Interviewer: The target is the major tail protein of Gemmiger formicilis, or possibly one domain of it: MSKDKVLFNLKNAHYAKHKVTGEDGTITFDTPVAIPGSVSLSLDAEGEVTKFYADGIVYYVCQSNNGYSGDFEVAMFPEQMMLDIWGMTKSKNGLIVENANVKPASFALLFEVDGDTTGRKYVLYNCSATRPGINANTKSETTDPDTQTSTITVSPMADGTIKAHTADDATPATLNGWYTSVTLPTDAT

The starting design is a 67-residue minibinder: DSILYYLKIHYFFNNNPYEVILYAIKHYNLSDEEIIEIVKEILDDFGLPYSDELIESFRKFIKKARQ

Backbone model:
Amino acid sequence: MSKDKVLFNLKNAHYAKHKVTGEDGTITFDTPVAIPGSVSLSLDAEGEVTKFYADGIVYYVCQSNNGYSGDFEVAMFPEQMMLDIWGMTKSKNGLIVENANVKPASFALLFEVDGDTTGRKYVLYNCSATRPGINANTKSETTDPDTQTSTITVSPMADGTIKAHTADDATPATLNGWYTSVTLPTDAT
Amino acid sequence: DSILYYLKIHYFFNNNPYEVILYAIKHYNLSDEEIIEIVKEILDDFGLPYSDELIESFRKFIKKARQ
């Protein structure tokens, strides 16, 4: 029996670059930036089965691994993302210049799933993505336009946080602010 | 189909088949056996084994959740 990656048909995808704040290397997030034309995200969803017992009933709980990997597909990555994430520079005479010495930046990825009427919103807090392939303009026999694909890796943050989604009872402030700043889980304080 | 697709995503984020069952009861008009078959398919897709004992626990959980 073959395993399938989890496929997300994307809606409202945004990236938020990591920002190192202060002397201790604390990570915060820049203001989210839209990625118009995002198509899909596929992630490897392998997990281990862990049993636990409650109320005399055996429950299975699958533990997540220490991260995920897969492919991020976009019609065309925006110029701003090329600058922010892949460290390209824009010259005064209008060239977008790739430099081999620049390490890609980490970012959060925020999105919804196209067609999901529940309105659930998602975040992957710590993503890294390869520069898009140069040959992504190869035409196919299908009616679909060419897309660009980046290999994406999702890893835990230093505190172990990997991902989140809005609950059915998420506050209006959380829902309305999802794409204005990266929402971190809060303690009851 | 699309129900399976959305429930598979829900499993990915919650990592708990009982949460998928609650979500399915709340958001879809499915029979008990339809829910169980979808959960089995999700577990198969993620390569997660299940026993007859686990499946019976799902049936008991569905009945309790529908009260």

How does it sit?

Designer: It has no reliable placement on the target. All structures here are computed, and every statement about binding is a prediction drawn from a modeled interface, not a measurement. Each candidate is compared with the parent, the best design so far.

Interviewer: What does N15D, in a binder loop, do?

Designer: Predicted binding is essentially unchanged, so the parent stays. The aspartate only grazes target C62 and K163, apparently gaining little from the nearby positive charge.

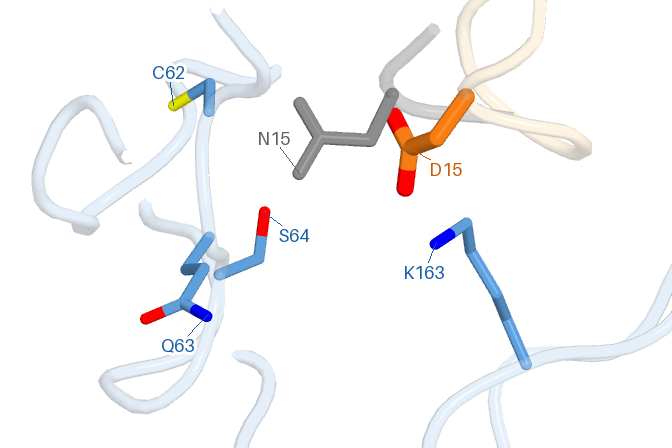
N15D beside target C62, Q63, S64 and K163, with the old side chain gray, the new one orange and target residues blue. These views use one predicted model apiece and draw its polar contacts as dashes; only those that persist from model to model count as bonds in the text.

Interviewer: And Y18I, in helix 2?

Designer: Predicted binding is stronger, making this the parent. The binder now takes a defined position, with I18 against target I57 and Y59. A compact, branched hydrocarbon may fit that hydrophobic patch better than tyrosine.

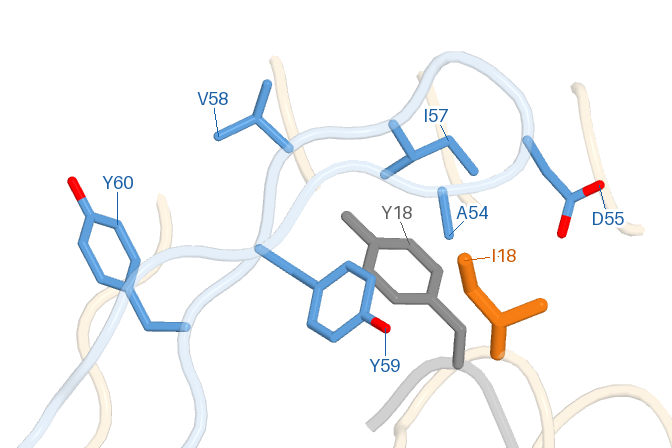
Y18I near target I57, V58 and Y59.

Interviewer: What about F13W, in helix 1?

Designer: It is expected to hurt. Binder F13 nestles among target F8, Y122, L124 and K163 through H165, whereas with tryptophan the placement becomes uncertain. The larger ring may be hard to accommodate in this parent.

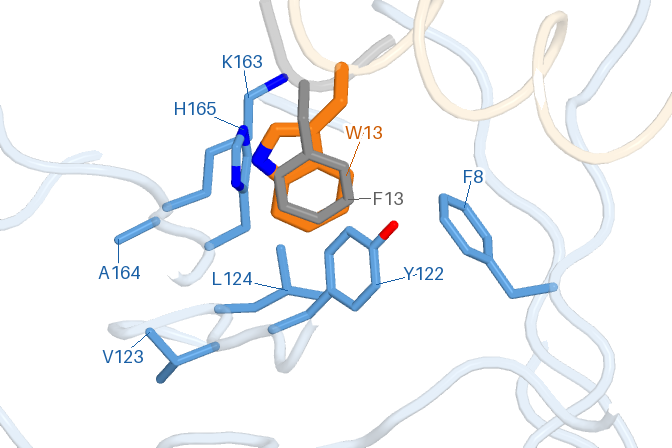
F13W among target F8, Y122, L124 and H165.

Interviewer: How does the loop take N15G?

Designer: Predicted binding is reduced. The asparagine rests on target V61 and hydrogen-bonds to the backbone of C62. Glycine removes that side chain and adds flexibility, which may be why this candidate does not settle.

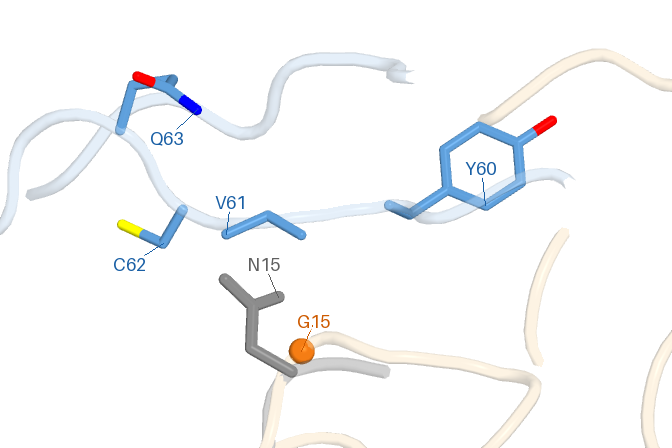
N15G alongside target Y60 through Q63.

Interviewer: And F12Q, in helix 1?

Designer: That is predicted to be deleterious. The phenylalanine lies against target V6, F8, L43, Y68 and K163, a largely hydrophobic pocket. Polar glutamine probably suits it poorly, and no clear binding arrangement emerges.

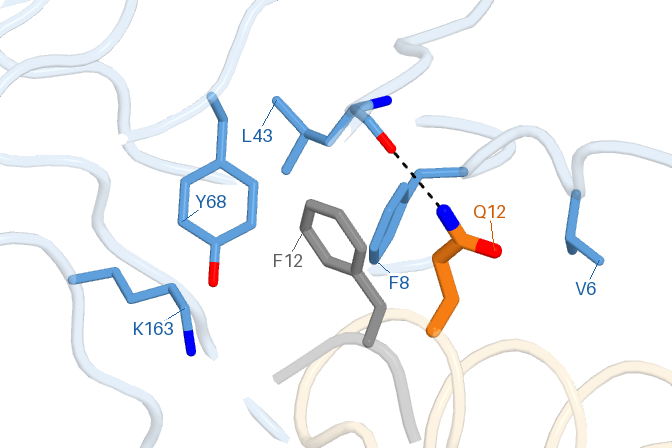
F12Q with target V6, F8, L43 and Y68.

Interviewer: What happens with L54M, in helix 4?

Designer: Predicted binding is weaker. Leucine leans on target Y59 in the parent, while the methionine candidate cannot be placed reliably. Both side chains are hydrophobic, and the contacts do not explain the difference.

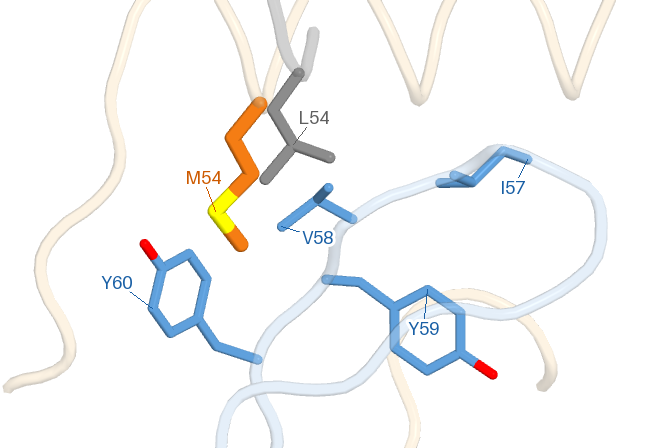
L54M near target I57 through Y60.

Interviewer: And F58H, in the same helix?

Designer: It is expected to hurt badly. The phenyl ring covers target I57. Smaller, more polar histidine is probably a poor partner for that hydrocarbon, and the binder's position becomes doubtful.

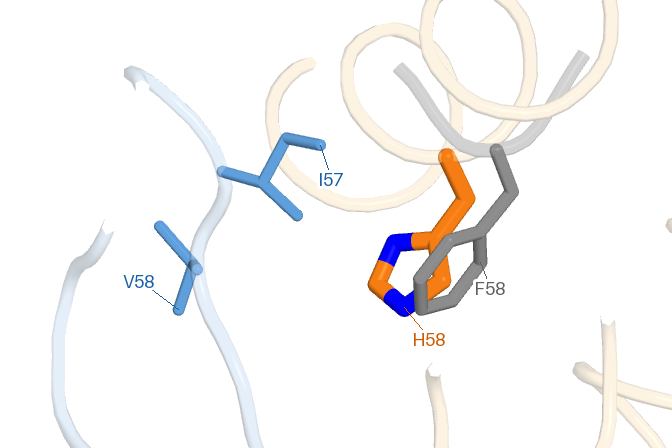
F58H beside target I57 and V58.

Interviewer: How does Y11H+N15G+H27N+F61L fare?

Designer: Predicted binding is far weaker, with no dependable placement. In the parent, Y11 brushes target Y60 through C62, and N15 bonds to the target backbone. H27, in helix 2, touches target T118 and hydrogen-bonds to D168, while F61, in helix 4, meets target D55 and I57. With all these disturbed, no single substitution takes the blame.

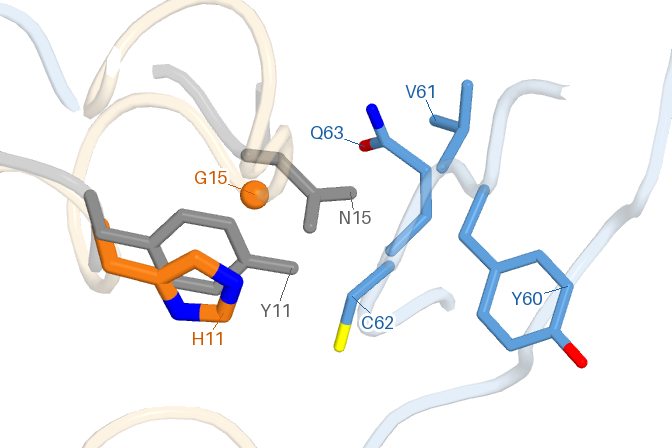
N15G and Y11H alongside target Y60 through Q63.

Interviewer: What about F12H?

Designer: Predicted binding is sharply reduced, and the pose is again uncertain. Histidine keeps a ring but is polar, like glutamine, suggesting that the pocket around target F8 and L43 needs hydrophobic bulk.

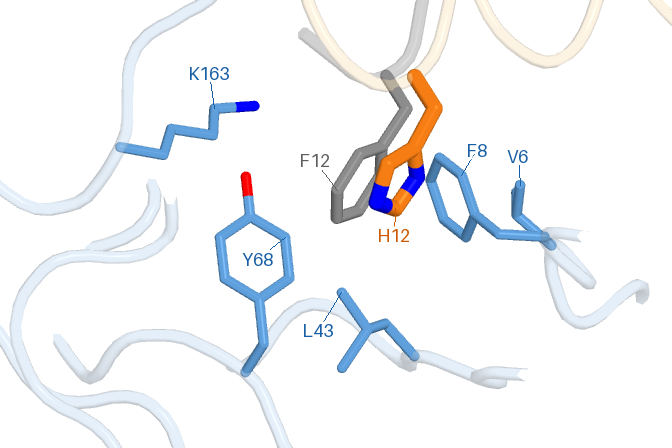
F12H among target V6, F8, L43 and Y68.

Interviewer: And H10K+F13W+Y23D, across helices 1 and 2?

Designer: The combination is predicted to be beneficial and becomes the parent. At binder position 23, hydrogen bonds to target T118 and R120 give way to a salt bridge with R120, though negative D168 is close. W13 keeps phenylalanine's neighbors, reaches target F111 and makes a backbone hydrogen bond to K163. K10 replaces a glancing histidine but sits near target R120, a like charge. Since F13W alone is expected to hurt, its effect seems to depend on its companions.

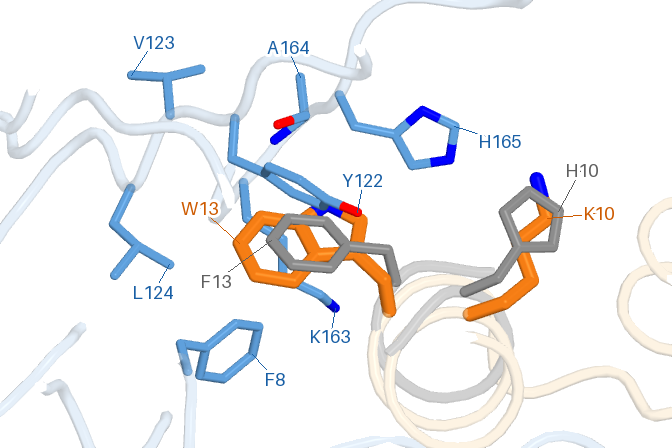
F13W and H10K, with target F8, Y122, L124 and H165.

Interviewer: What does Y11F+P17V+I18L+D23A do to those helices?

Designer: Predicted binding is much weaker, and the binder has no clear seat. Alanine cannot keep the salt bridge to target R120. The other substitutions alter residues facing target I57, Y59 and Y60, so lost charge and altered shape could both matter.

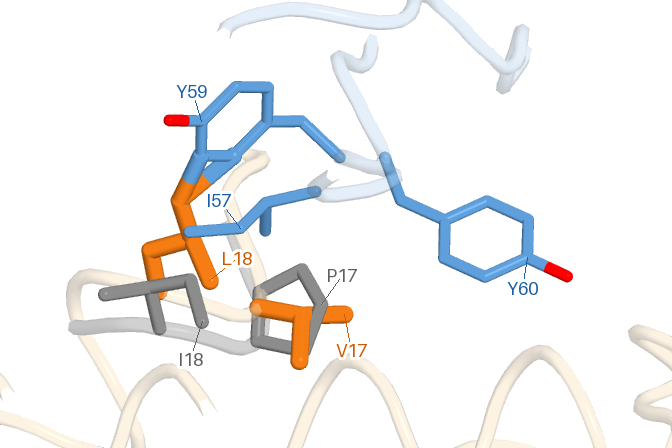
I18L and P17V near target I57, Y59 and Y60.

Interviewer: And Y6F+N14E+N15G+H27Y?

Designer: Predicted binding is improved, and all four carry forward. In helix 1, F6 stays against target V113, G115 and D116 without tyrosine's hydrogen bonds, while E14 preserves a hydrogen bond to target H165. G15, unfavorable alone in an earlier parent, now bonds backbone to backbone with target V61. Y27 retains histidine's contacts with target T118 and D168 and adds packing on D168. The new bond or larger ring may help, but neither is isolated.

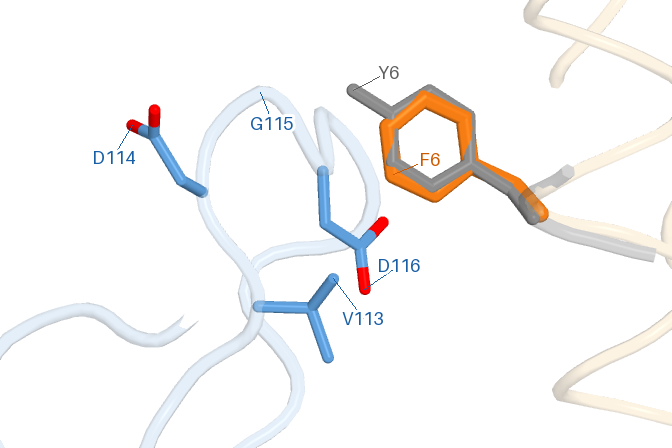
Y6F beside target V113 through D116.

Interviewer: What about I18E+E41K+D45Q+L54M?

Designer: Together they are expected to help, giving a new parent. In helix 3, D45Q removes a negative charge near target D4, plausibly easing repulsion, while position 41 has no lasting target contact either way. Binder I18 is no longer engaged in the parent, and E18 lands near the like charge of target D55. M54 touches target I57, where leucine also reaches V58. Elsewhere, binder F58 gains target Y59 and G15 loses its backbone bond, so the source of the gain is unclear.

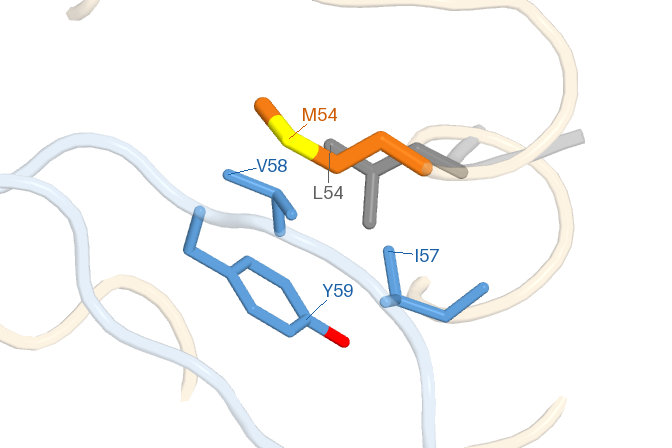
L54M with target I57, V58 and Y59.

Interviewer: How does I9P+D23N+F46N+L48V compare?

Designer: It is predicted to be strongly deleterious, leaving the pose unresolved. Proline probably distorts helix 1 where I9 meets target F8 and V113. N23 lacks the charge to pair with target R120. F46N puts a polar group where helix 3 covers target V6, and L48V shortens a loop residue resting on target V49 and Y60.

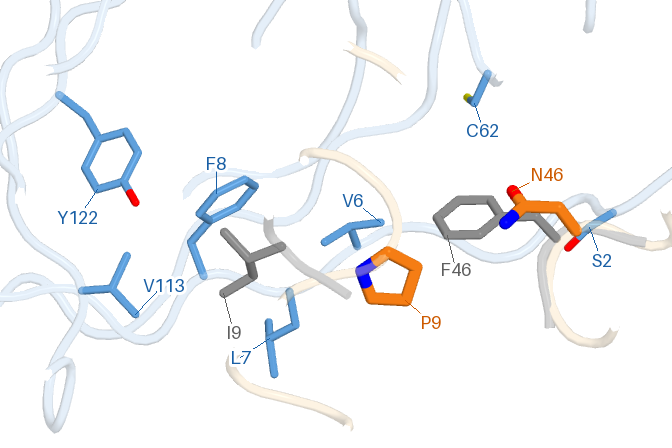
F46N and I9P, laid onto the parent's pose, near target V6, F8 and V113.

Interviewer: And Y11P+W13H+P17G+L48H?

Designer: Predicted binding is greatly reduced, with no convincing placement. Proline replaces a tyrosine bonded to the backbone of target Y60 and may kink helix 1. Histidine probably cannot fill tryptophan's broad pocket or match leucine's hydrophobic contacts. Binder P17 only skims target Y59, but glycine could loosen helix 2.

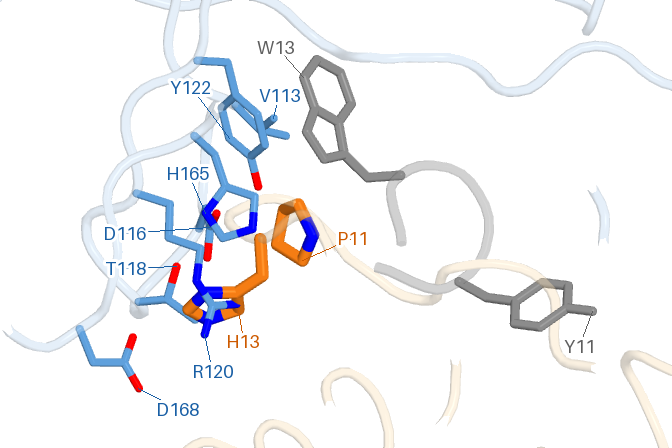
W13H and Y11P, laid onto the parent's pose, with target V113, R120, Y122 and H165.

Interviewer: What about K10H+F12M+E14N, all in helix 1?

Designer: Predicted binding is weaker, so the parent stays. H10 trades a like-charge encounter for a hydrogen bond with target R120, but M12 loses target Y68. N14 loses the hydrogen bond to target H165, although binder W13 gains one. Asparagine makes that bond in an earlier parent, so poorer filling at position 12 is a plausible, unproven cause.

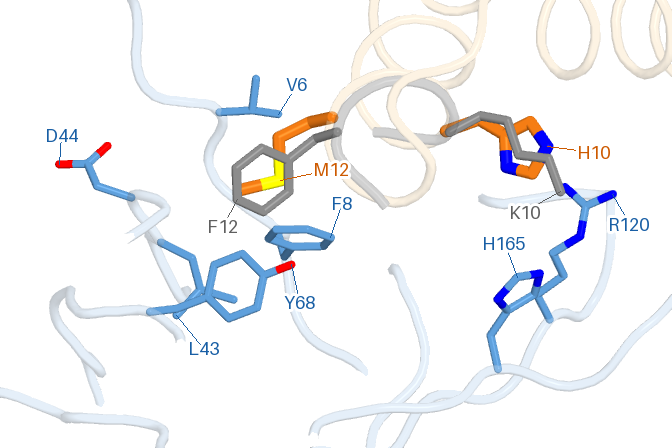
F12M and K10H with target F8, L43, Y68 and R120.

Interviewer: Which design comes out best overall?

Designer: The one produced by I18E+E41K+D45Q+L54M. Its modeled interface is confident, and predicted binding is far stronger than at the start. Its sequence is: DSILYFLKIKYFWEGNPEEVILDAIKYYNLSDEEIIEIVKKILDQFGLPYSDEMIESFRKFIKKARQ

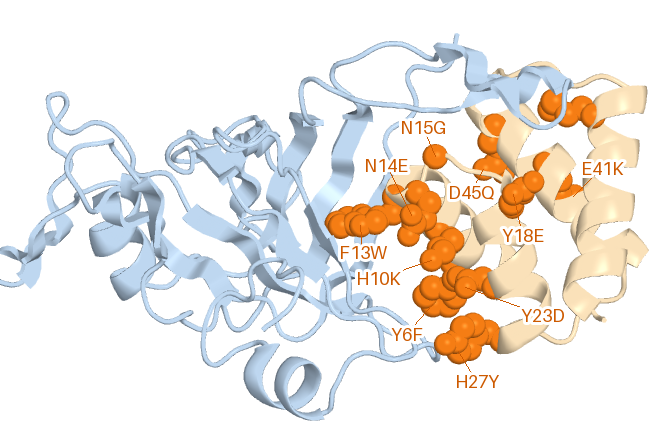
The final complex, with the target pale blue, the binder pale orange and side chains differing from the start as orange spheres.

Interviewer: What does this target want from a binder?

Designer: The predictions favor a hydrophobic face on helix 1. F12 occupies the pocket of target V6, F8, L43 and Y68, W13 lies among target F111, Y122 and L124, and binder Y5, F6 and I9 gather around target V113. Hydrophobic binder residues F46, L48, M54 and F58 extend coverage over target V6, V49, I57, Y59 and Y60. On helix 2, they favor complementary polar groups: acidic D23 facing target R120, and basic K26 and hydrogen-bonding Y27 facing target D168.

They disfavor polar replacements at binder positions 12 and 58. Prolines within helix 1 and an acid at 45 also look unfavorable, though that evidence comes only from combinations. W13, G15 and M54 are each expected to hurt alone in an earlier parent yet appear in the best design, so they need judging alongside the rest of the sequence.